The target is the putative HNH nuclease YajD from Clostridia, a member of a family best known for cutting DNA. The site considered here poses a mixed chemical problem. One of its helices carries several basic residues, Lys12, Arg15 and Arg20, with the acidic Glu16 among them and Leu19 close by. Beside it lie the aromatic ring of Tyr24 and the small polar residues Ser37 and Thr39. A second patch, formed by Cys64, Leu65, Ala66 and Asn69, is mostly nonpolar but also offers backbone groups that can hydrogen-bond. A binder therefore has to satisfy charge, polarity and greasy surface within one small footprint. All structures and binding outcomes below are computed from predicted interfaces, and none has been measured.

Target sequence: MHENHYKHKKHKEWREKVLRRDKYLCQECLRYGKRISATIAHHIKPVSEYPELKYKVENGRSLCLACHNKIHPEKGGNWK

The starting binder is an 82-residue helical miniprotein. Its second helix lies along the charged target helix: Asp25 pairs with Lys12 and Arg15, Lys32 pairs with Glu16, and His33 hydrogen-bonds to Glu16 and Arg20. Its third helix covers the other patch, where Gln53 hydrogen-bonds to Ser37, Gln57 hydrogen-bonds to the backbone of Leu65 and Ala66, and Phe58 lies against Leu65.

Starting binder sequence: MSFEERVEELNLSPDFRELALIHADVFEIMDKHLGEEISEEELREMKLTMFEQSVAQFREVPGGVSDEEVERLRRLVKEDLQ

The predicted pose of the binder on its target:
């Protein structure tokens, strides 16, 4: 219970740092010259294979909902 | 009553509720780090633009959310940003 709260806090802090670094812009849309807001920090390397990178800012990339769903189509309807 | 508690009272579908709660988190981040860098009006417009972009993208996904549900959340967001 308390360790789950601690992990939620670290994840929120990681997301905060990734979004701030990326100036709250979807990095994929930016590649195409579009300035679209991002709300999702995406793990570049999957945590299942790289658990040591879970909270590393360099392993985060800010995405809008649409771009995130294109990468994770099985989660598009469940969003996240 | 916190924004998160107000969102829970809207009785939103699970996926749309999660969209709302993610925006609550991001709005707090923006308040913390942009609140003294830009005017309150500019910050409000950034938040609204971000919210409306996300809603538009969410509504493109099959399985939908009703217009009434969207309007309930939009009203809450606009009130919270006042």
């Amino acid at each position: 219970m308390h360790e789950n709260h601690y992990k939620h806090k670290k994840h929120k802090e990681w997301r905060e740092k990734v979004l701030r670094r990326d100036k709250y812009l979807c990095q994929e849309c930016l590649r195409y010259g579009k300035r679209i807001s991002a709300t999702i920090a995406h793990h570049i390397k999957p945590v299942s294979e790289y658990p040591e990178l879970k909270y590393k800012v360099e392993n985060g990339r800010s995405l809008c909902l649409a771009c995130h769903n294109k990468i994770h189509p099985e989660k598009g309807g469940n969003w996240k | 009553m916190s924004f998160e508690e107000r969102v829970e009272e809207l009785n939103l579908s699970p996926d749309f509720r999660e969209l709302a709660l993610i925006h609550a988190d991001v709005f707090e981040i923006m308040d913390k780090h942009l609140g003294e860098e830009i005017s309150e009006e500019e910050l409000r417009e950034m938040k609204l633009t971000m919210f409306e972009q996300s809603v538009a993208q969410f509504r493109e996904v099959p399985g939908g959310v009703s217009d009434e549900e969207v309007e309930r959340l939009r009203r809450l967001v606009k009130e919270d940003l006042q």

Each step below is made on the working design, meaning the best binder found up to that point.

### Step 1: p.Ile29Lys and p.His33Leu

Both edits fall on the binder's second helix. Ile29 sits against the target's Glu16 and Tyr24, while His33 hydrogen-bonds to Glu16 and Arg20 and lies against both. Following p.Ile29Lys and p.His33Leu, this binder is predicted to bind the target more weakly, so the working design is unchanged. Neither new side chain is placed with confidence. One likely factor is that leucine cannot replace the hydrogen bonds of His33, although the pair does not show which edit matters more.

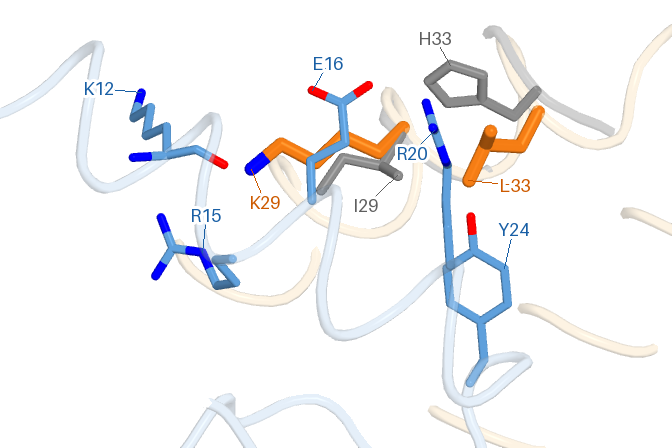
Close-up of p.Ile29Lys and p.His33Leu laid onto the earlier design's pose, with the old side chains gray, the new ones orange and target residues, including Glu16, Arg20 and Tyr24, blue. In every panel, a dashed line is a polar contact in that particular model; a bond that most other predictions lack is treated as absent in the text.

### Step 2: p.Asp15Glu and p.Gln53Arg

Asp15, at the start of the second helix, only grazes the target's Gly77, Asn78 and Trp79. Gln53, on the third helix, hydrogen-bonds to both the side chain and the backbone of Ser37. Against the running best, the p.Asp15Glu and p.Gln53Arg variant is predicted to lose on affinity, and it is set aside. The model does not settle on a position for either replacement. Arginine is longer than glutamine and charged, so it may fit poorly where a neutral amide served Ser37.

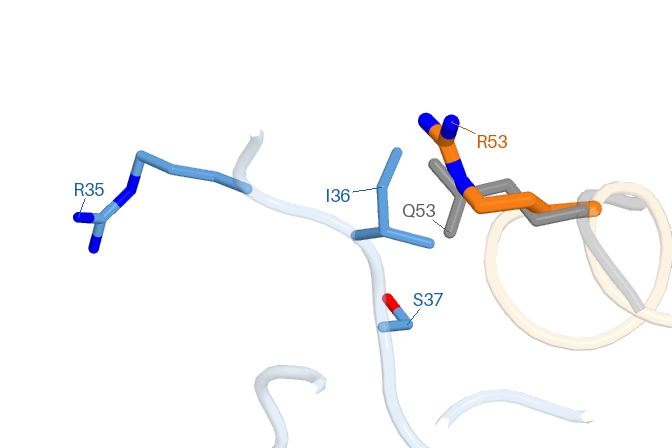
Close-up of p.Gln53Arg with the target's Arg35, Ile36 and Ser37.

### Step 3: p.Leu19Phe and p.Gln57Tyr

Leu19, on the second helix, makes slight contact with the target's Trp79. Gln57, on the third, rests on Cys64, Leu65 and Ala66, and its side chain hydrogen-bonds to the backbone of the latter two. With p.Leu19Phe and p.Gln57Tyr, the binder is predicted to hold the target less firmly, and the working design stays as it was. No reliable contacts can be read for Phe19 or Tyr57. The bulkier tyrosine ring probably cannot take over the compact amide's role at position 57, but the two edits are not separated.

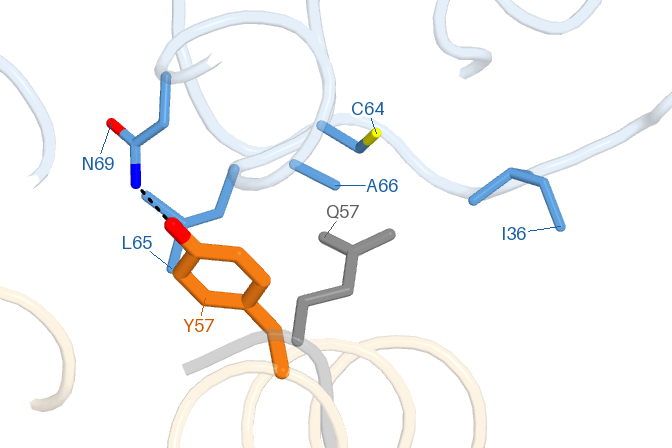
Close-up of p.Gln57Tyr with target residues including Cys64, Leu65 and Ala66.

### Step 4: p.Val61Ile

Val61 lies near the end of the third helix, at the edge of the interface, where it only brushes the target's Asn69 and Gly77. The effect of p.Val61Ile on binding is predicted to be strongly favorable, and the edit is carried forward. Ile61 still makes only light contact, now with Leu65 and Asn69. Elsewhere, Gln53 gains contact with Ile36, while Asp25 loses its salt bridge with Lys12. The extra carbon of isoleucine plausibly adds nonpolar surface near Leu65, though such light contacts hardly account for so large a gain.

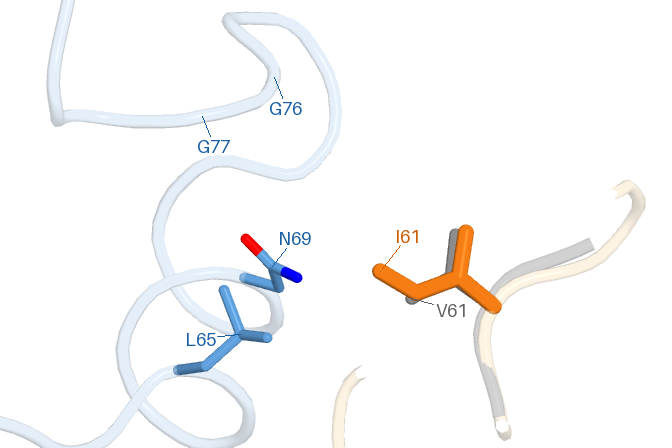
Close-up of p.Val61Ile with target residues including Leu65 and Asn69.

### Step 5: p.Thr49Val

Thr49 is on the third helix, next to the interface residue Met50, but has no steady contact with the target itself. Honestly, the p.Thr49Val mutant looks like a large step backward in the predictions, and the working design keeps its threonine. Val49 does not touch the target either, and the binder's Phe58 even gains contact with Trp79. The contacts therefore do not explain the loss. An effect within the binder is possible, since valine gives up threonine's hydroxyl group.

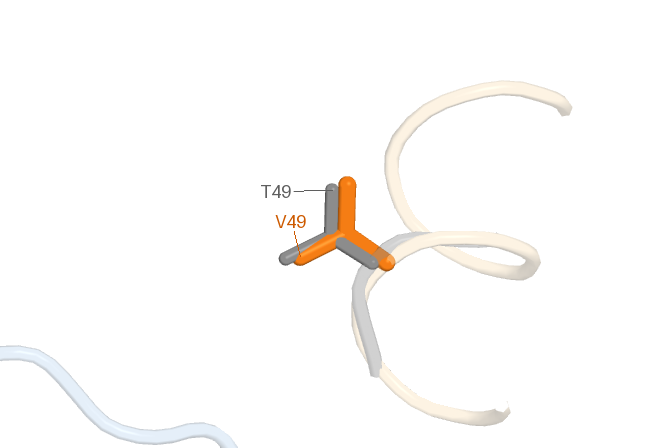
Close-up of p.Thr49Val, where no target residue is close enough to be drawn.

### Step 6: p.Ile22Phe and p.Phe58Trp

Ile22, on the second helix, sits against the target's Trp79 in the working design. Phe58, on the third, covers Leu65. Following p.Ile22Phe and p.Phe58Trp, this binder is predicted to bind the target much more weakly, and neither edit is kept. The new aromatic side chains have no dependable modelled position. Both are larger than the residues they replace, so crowding is a reasonable suspicion, but the result cannot be assigned to one of them.

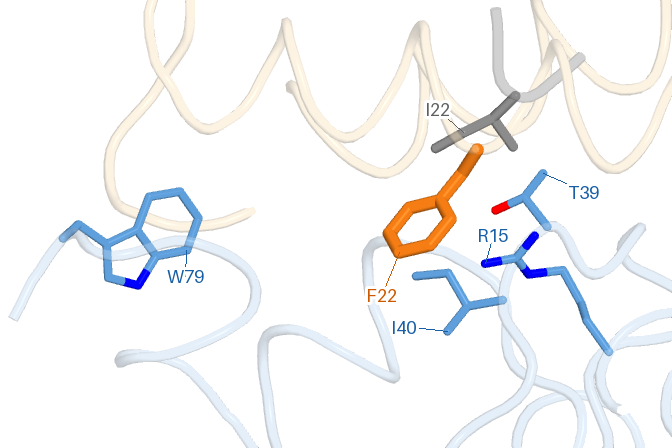
Close-up of p.Ile22Phe with target residues including Arg15, Thr39 and Trp79.

### Step 7: p.Gln53Leu and p.Ile61Asp

Gln53 now touches the target's Ile36 as well as hydrogen-bonding to the side chain and backbone of Ser37. Ile61 lightly meets Leu65 and Asn69. Against the running best, the p.Gln53Leu and p.Ile61Asp variant is predicted to lose heavily on affinity, so the working design carries on unaltered. Neither Leu53 nor Asp61 can be placed with any certainty. Leucine has no side-chain group to hydrogen-bond with Ser37, which may be part of the cost; the acidic residue at position 61 could be another part.

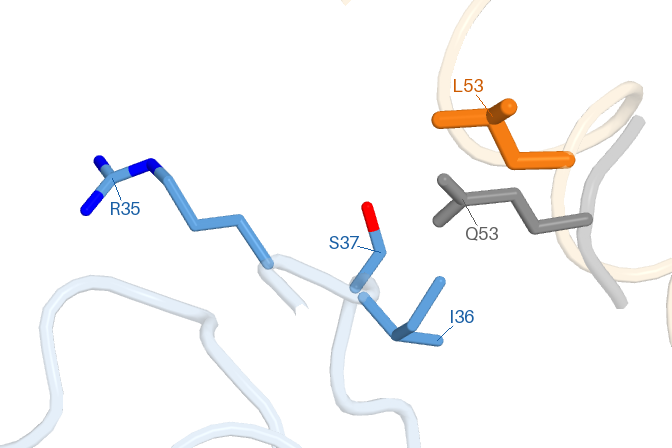
Close-up of p.Gln53Leu with the target's Arg35, Ile36 and Ser37.

### Step 8: p.Gln57Glu and p.Arg72Ala

Gln57 keeps its place over the target's Cys64, Leu65 and Ala66, with hydrogen bonds to the backbone of Leu65 and Ala66. Arg72, on the binder's fourth helix, has no steady target contact. With p.Gln57Glu and p.Arg72Ala, the binder is predicted to hold the target far less firmly, and the edits are dropped. The modelled positions of both new residues are unreliable. Glutamate is close to glutamine in size but negatively charged, so charge is a likely source of trouble at position 57, with the contribution of Arg72 left open.

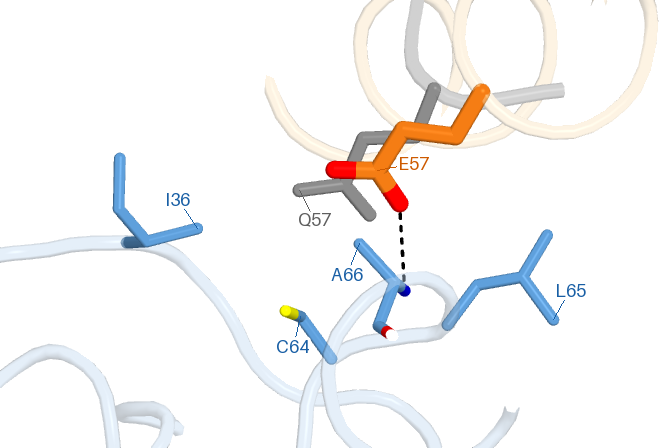
Close-up of p.Gln57Glu with target residues including Cys64, Leu65 and Ala66.

### Step 9: p.His33Glu

His33 sits against the target's Glu16 and Arg20 and hydrogen-bonds to Glu16. This edit is made alone. The effect of p.His33Glu on binding is predicted to be strongly detrimental, and histidine remains in the working design. The model offers no trustworthy placement for Glu33. The edit sets a second acidic side chain near Glu16, and repulsion between like charges probably outweighs any attraction to Arg20.

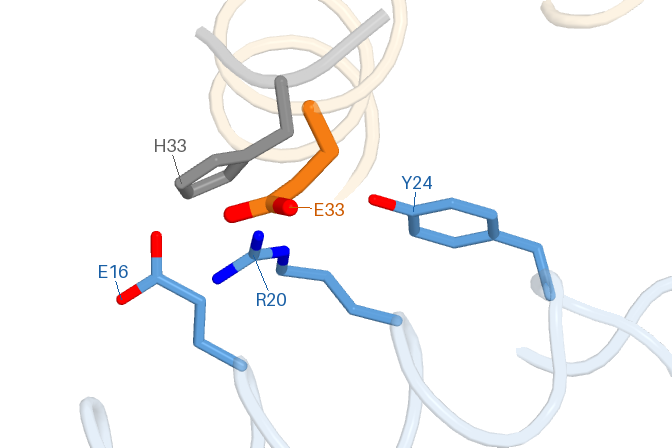
Close-up of p.His33Glu laid onto the earlier design's pose, with the target's Glu16, Arg20 and Tyr24.

### Step 10: p.Met50Arg and p.Gln57Arg

Met50, on the third helix, rests on the target's Ser37 and Thr39. Two turns further along, Gln57 makes its contacts with Cys64, Leu65 and Ala66. Honestly, the p.Met50Arg and p.Gln57Arg mutant looks like a big step backward by prediction, and the working design does not change. Neither arginine settles into a confident position. Placing two positive charges where the binder had a nonpolar side chain and a neutral amide is probably costly, though the share of each is unknown.

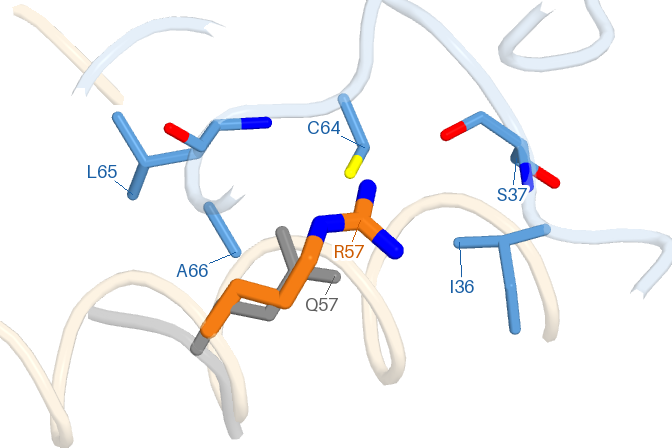
Close-up of p.Gln57Arg laid onto the earlier design's pose, with target residues including Cys64, Leu65 and Ala66.

### Step 11: p.Val7Ile and p.Ile29Met

Val7, on the binder's first helix, makes no steady contact with the target. Ile29, on the second, lies against Glu16 and Tyr24. Following p.Val7Ile and p.Ile29Met, this binder is predicted to bind the target more strongly, and both edits enter the working design. Ile7 remains clear of the target, and Met29 is seen against Glu16 only. Asp25 regains its salt bridge with Lys12, an attraction between opposite charges that may contribute. Which of the two edits brings the gain is not resolved.

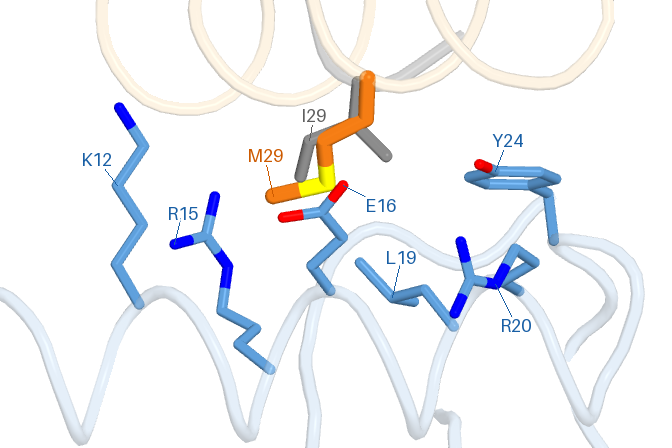
Close-up of p.Ile29Met with target residues including Arg15, Glu16 and Tyr24.

### Step 12: p.Leu19Tyr and p.Phe58Ala

Leu19 now sits against the target's Trp79, and Phe58 covers both Leu65 and Trp79. Against the running best, the p.Leu19Tyr and p.Phe58Ala variant is predicted to lose on affinity by a wide margin, and the working design is retained. Tyr19 turns up against Leu65, while Ala58 has no steady contact. Ile22 gains Arg15, and Glu60 gains Leu65 and Ala66, but Val26 loses Thr39, His33 loses its hydrogen bond to Glu16, and Gln57 loses its packing on Leu65. Alanine is probably too small to fill the space of the phenylalanine ring.

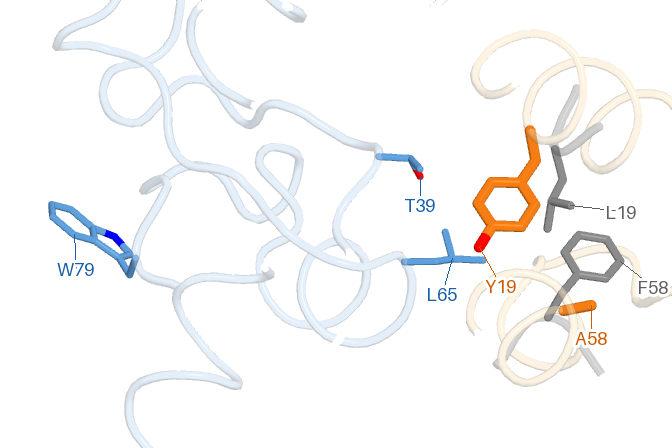
Close-up of p.Leu19Tyr and p.Phe58Ala with the target's Thr39, Leu65 and Trp79.

### Step 13: p.His33Gln and p.Ile61Val

His33 hydrogen-bonds to the target's Glu16 and Arg20. Ile61 touches Leu65, Asn69 and Gly77 lightly, and its edit restores the original valine. With p.His33Gln and p.Ile61Val, the binder is predicted to hold the target much less firmly, and both edits are discarded. Gln33 does find partners, hydrogen-bonding to the backbone of Glu16 and to Tyr24 while lying against Arg20. Val61 has no steady contact. The shorter valine may account for some of the loss, in keeping with step 4, but the part played by Gln33 cannot be isolated.

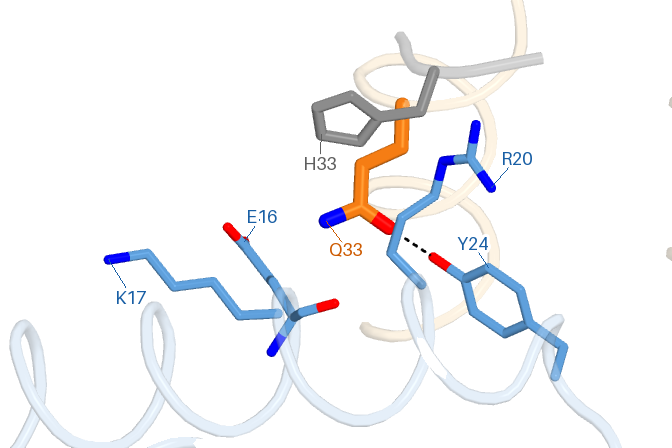
Close-up of p.His33Gln with target residues including Glu16, Arg20 and Tyr24.

### Step 14: p.Phe3Leu

Phe3 is near the start of the binder's first helix and has no steady contact with the target. The effect of p.Phe3Leu on binding is predicted to be detrimental, and phenylalanine stays. Leu3 does not reach the target either, so the interface offers no explanation. Losing an aromatic ring could disturb packing inside the binder, but that is only a possibility.

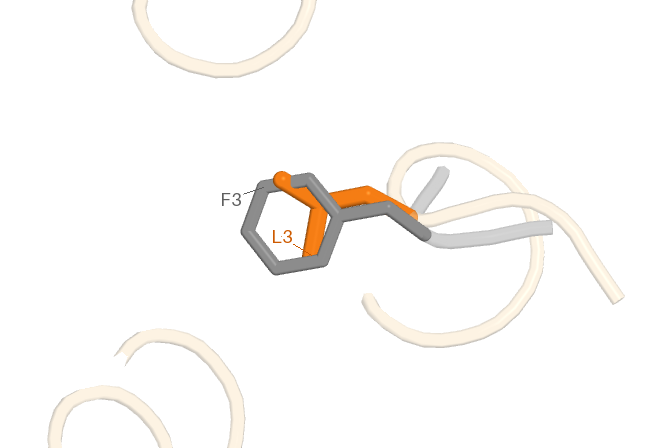
Close-up of p.Phe3Leu, where no target residue is close enough to be drawn.

### Step 15: p.Glu18Gln and p.His33Leu

Glu18, on the second helix, skims the target's Trp79. His33 again supplies hydrogen bonds to Glu16 and Arg20. Honestly, the p.Glu18Gln and p.His33Leu mutant looks like a marked step backward in the predictions, and the working design is left alone. No firm position emerges for Gln18 or Leu33. As in step 1, leucine cannot hydrogen-bond through its side chain, which probably hurts between two charged target residues, though here too a second edit is present.

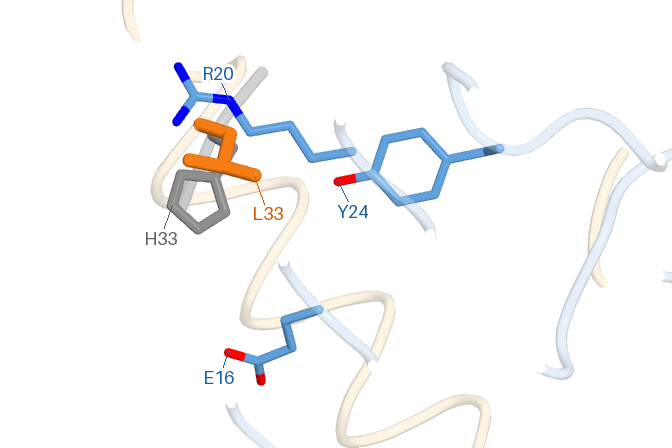
Close-up of p.His33Leu with the target's Glu16, Arg20 and Tyr24.

### Step 16: p.Asp25Tyr and p.Leu34Ile

Asp25 forms salt bridges with the target's Lys12 and Arg15. Leu34, further along the same helix, lies against Tyr24. Following p.Asp25Tyr and p.Leu34Ile, this binder is predicted to bind the target far more weakly, and neither edit goes forward. The model is unsure where Tyr25 and Ile34 sit. Tyrosine lacks the negative charge that pairs with the two basic residues, a likely contributor, while the effect of the subtler change at position 34 remains unknown.

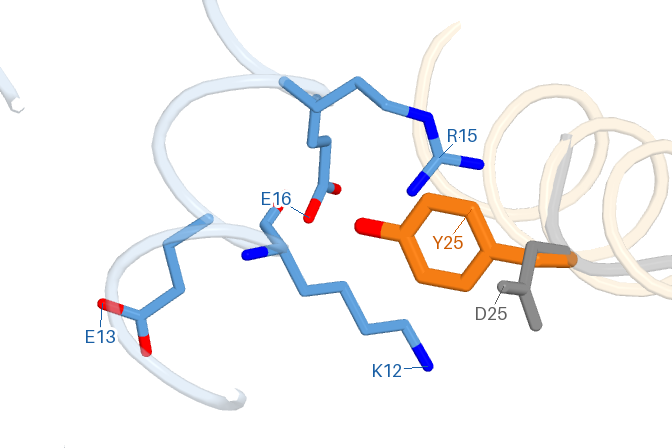
Close-up of p.Asp25Tyr laid onto the earlier design's pose, with target residues including Lys12 and Arg15.

### Step 17: p.Phe58Ala and p.Ile61Gln

Phe58 covers the target's Leu65 and Trp79, and Ile61 lightly touches Leu65, Asn69 and Gly77. Against the running best, the p.Phe58Ala and p.Ile61Gln variant is predicted to lose badly on affinity, and the working design stands. Ala58 keeps only a trace of contact with Leu65. Gln61 hydrogen-bonds to Asn69 and lies against it. That new polar contact apparently does not make up for the nonpolar surface removed, though the two edits are not tested apart.

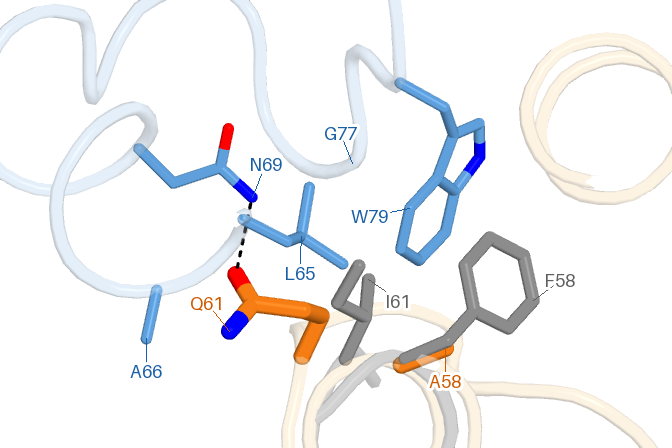
Close-up of p.Phe58Ala and p.Ile61Gln with target residues including Leu65, Asn69 and Trp79.

### Step 18: p.Gly35Ser and p.Pro62Lys

Gly35, near the end of the second helix, and Pro62, at the end of the third, have no steady contact with the target. With p.Gly35Ser and p.Pro62Lys, the binder is predicted to hold the target more firmly, and both edits are adopted. Neither Ser35 nor Lys62 touches the target steadily. Ile61, next to the second edit, now sits properly against Leu65 and Asn69, while Asp25 loses its salt bridge with Lys12 and His33 its hydrogen bond to Glu16. The contacts give no clear reason for the gain, nor do they show which edit supplies it.

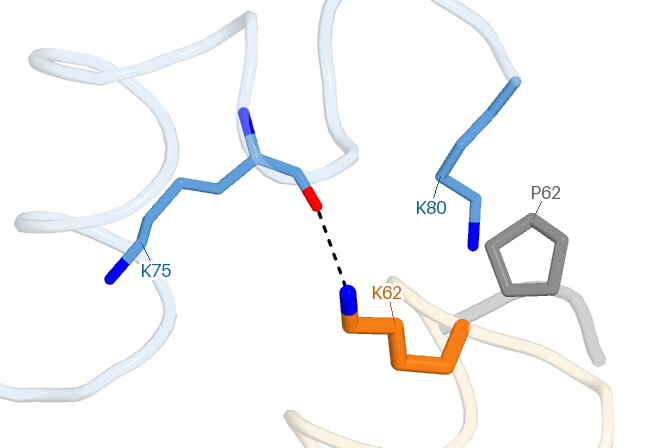
Close-up of p.Pro62Lys with the target's Lys75 and Lys80.

### The final design

The best design overall is the one reached at step 18. It carries p.Val7Ile, p.Ile29Met, p.Gly35Ser, p.Val61Ile and p.Pro62Lys, and is predicted to bind far better than the starting binder. In its confidently modelled interface, Met29 lies against Arg15, Glu16 and Leu19, Glu28 pairs with Lys12, and Lys32 pairs with Glu16.

Final binder sequence: MSFEERIEELNLSPDFRELALIHADVFEMMDKHLSEEISEEELREMKLTMFEQSVAQFREIKGGVSDEEVERLRRLVKEDLQ

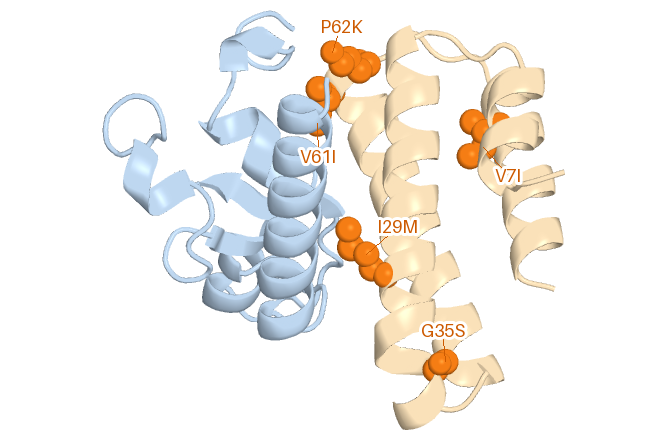
The whole final complex, with the target pale blue, the binder pale orange and the side chains that differ from the starting design shown as orange spheres.

### What this target wants from a binder

The predictions favor a binder that divides its work between two helices. On the second helix, position 33 favors histidine beside Glu16 and Arg20. Glutamate fares much worse there on its own, and leucine and glutamine fare worse in combinations. Position 29 appears to suit a nonpolar side chain, with methionine arriving in a favorable pair and lysine in an unfavorable one. Acidic residues facing Lys12 and Arg15 make chemical sense, and replacing Asp25 with tyrosine coincides with a large loss. In the final model, however, Glu28 rather than Asp25 pairs with Lys12.

On the third helix, glutamine looks best at positions 53 and 57, where a neutral amide can hydrogen-bond to Ser37 and to the backbone of Leu65 and Ala66. Arginine and leucine at 53, and tyrosine, glutamate and arginine at 57, all belong to weaker variants, though always with a second edit. Position 50 probably prefers methionine to arginine. Position 58 seems to need phenylalanine over Leu65, since variants with tryptophan or alanine there lose ground, again in pairs. Position 61 gives the clearest positive lesson: isoleucine alone is strongly favored over valine, and variants carrying aspartate or glutamine there do poorly.

The predictions thus advise against unmatched charge near Glu16 or over the Leu65 patch, and against trimming the nonpolar side chains that cover that patch. They also caution against treating residues away from the interface as free to change. Thr49 and Phe3 touch nothing on the target, yet replacing either one alone weakens predicted binding, while the gain from the edits at positions 35 and 62 comes without any direct contact.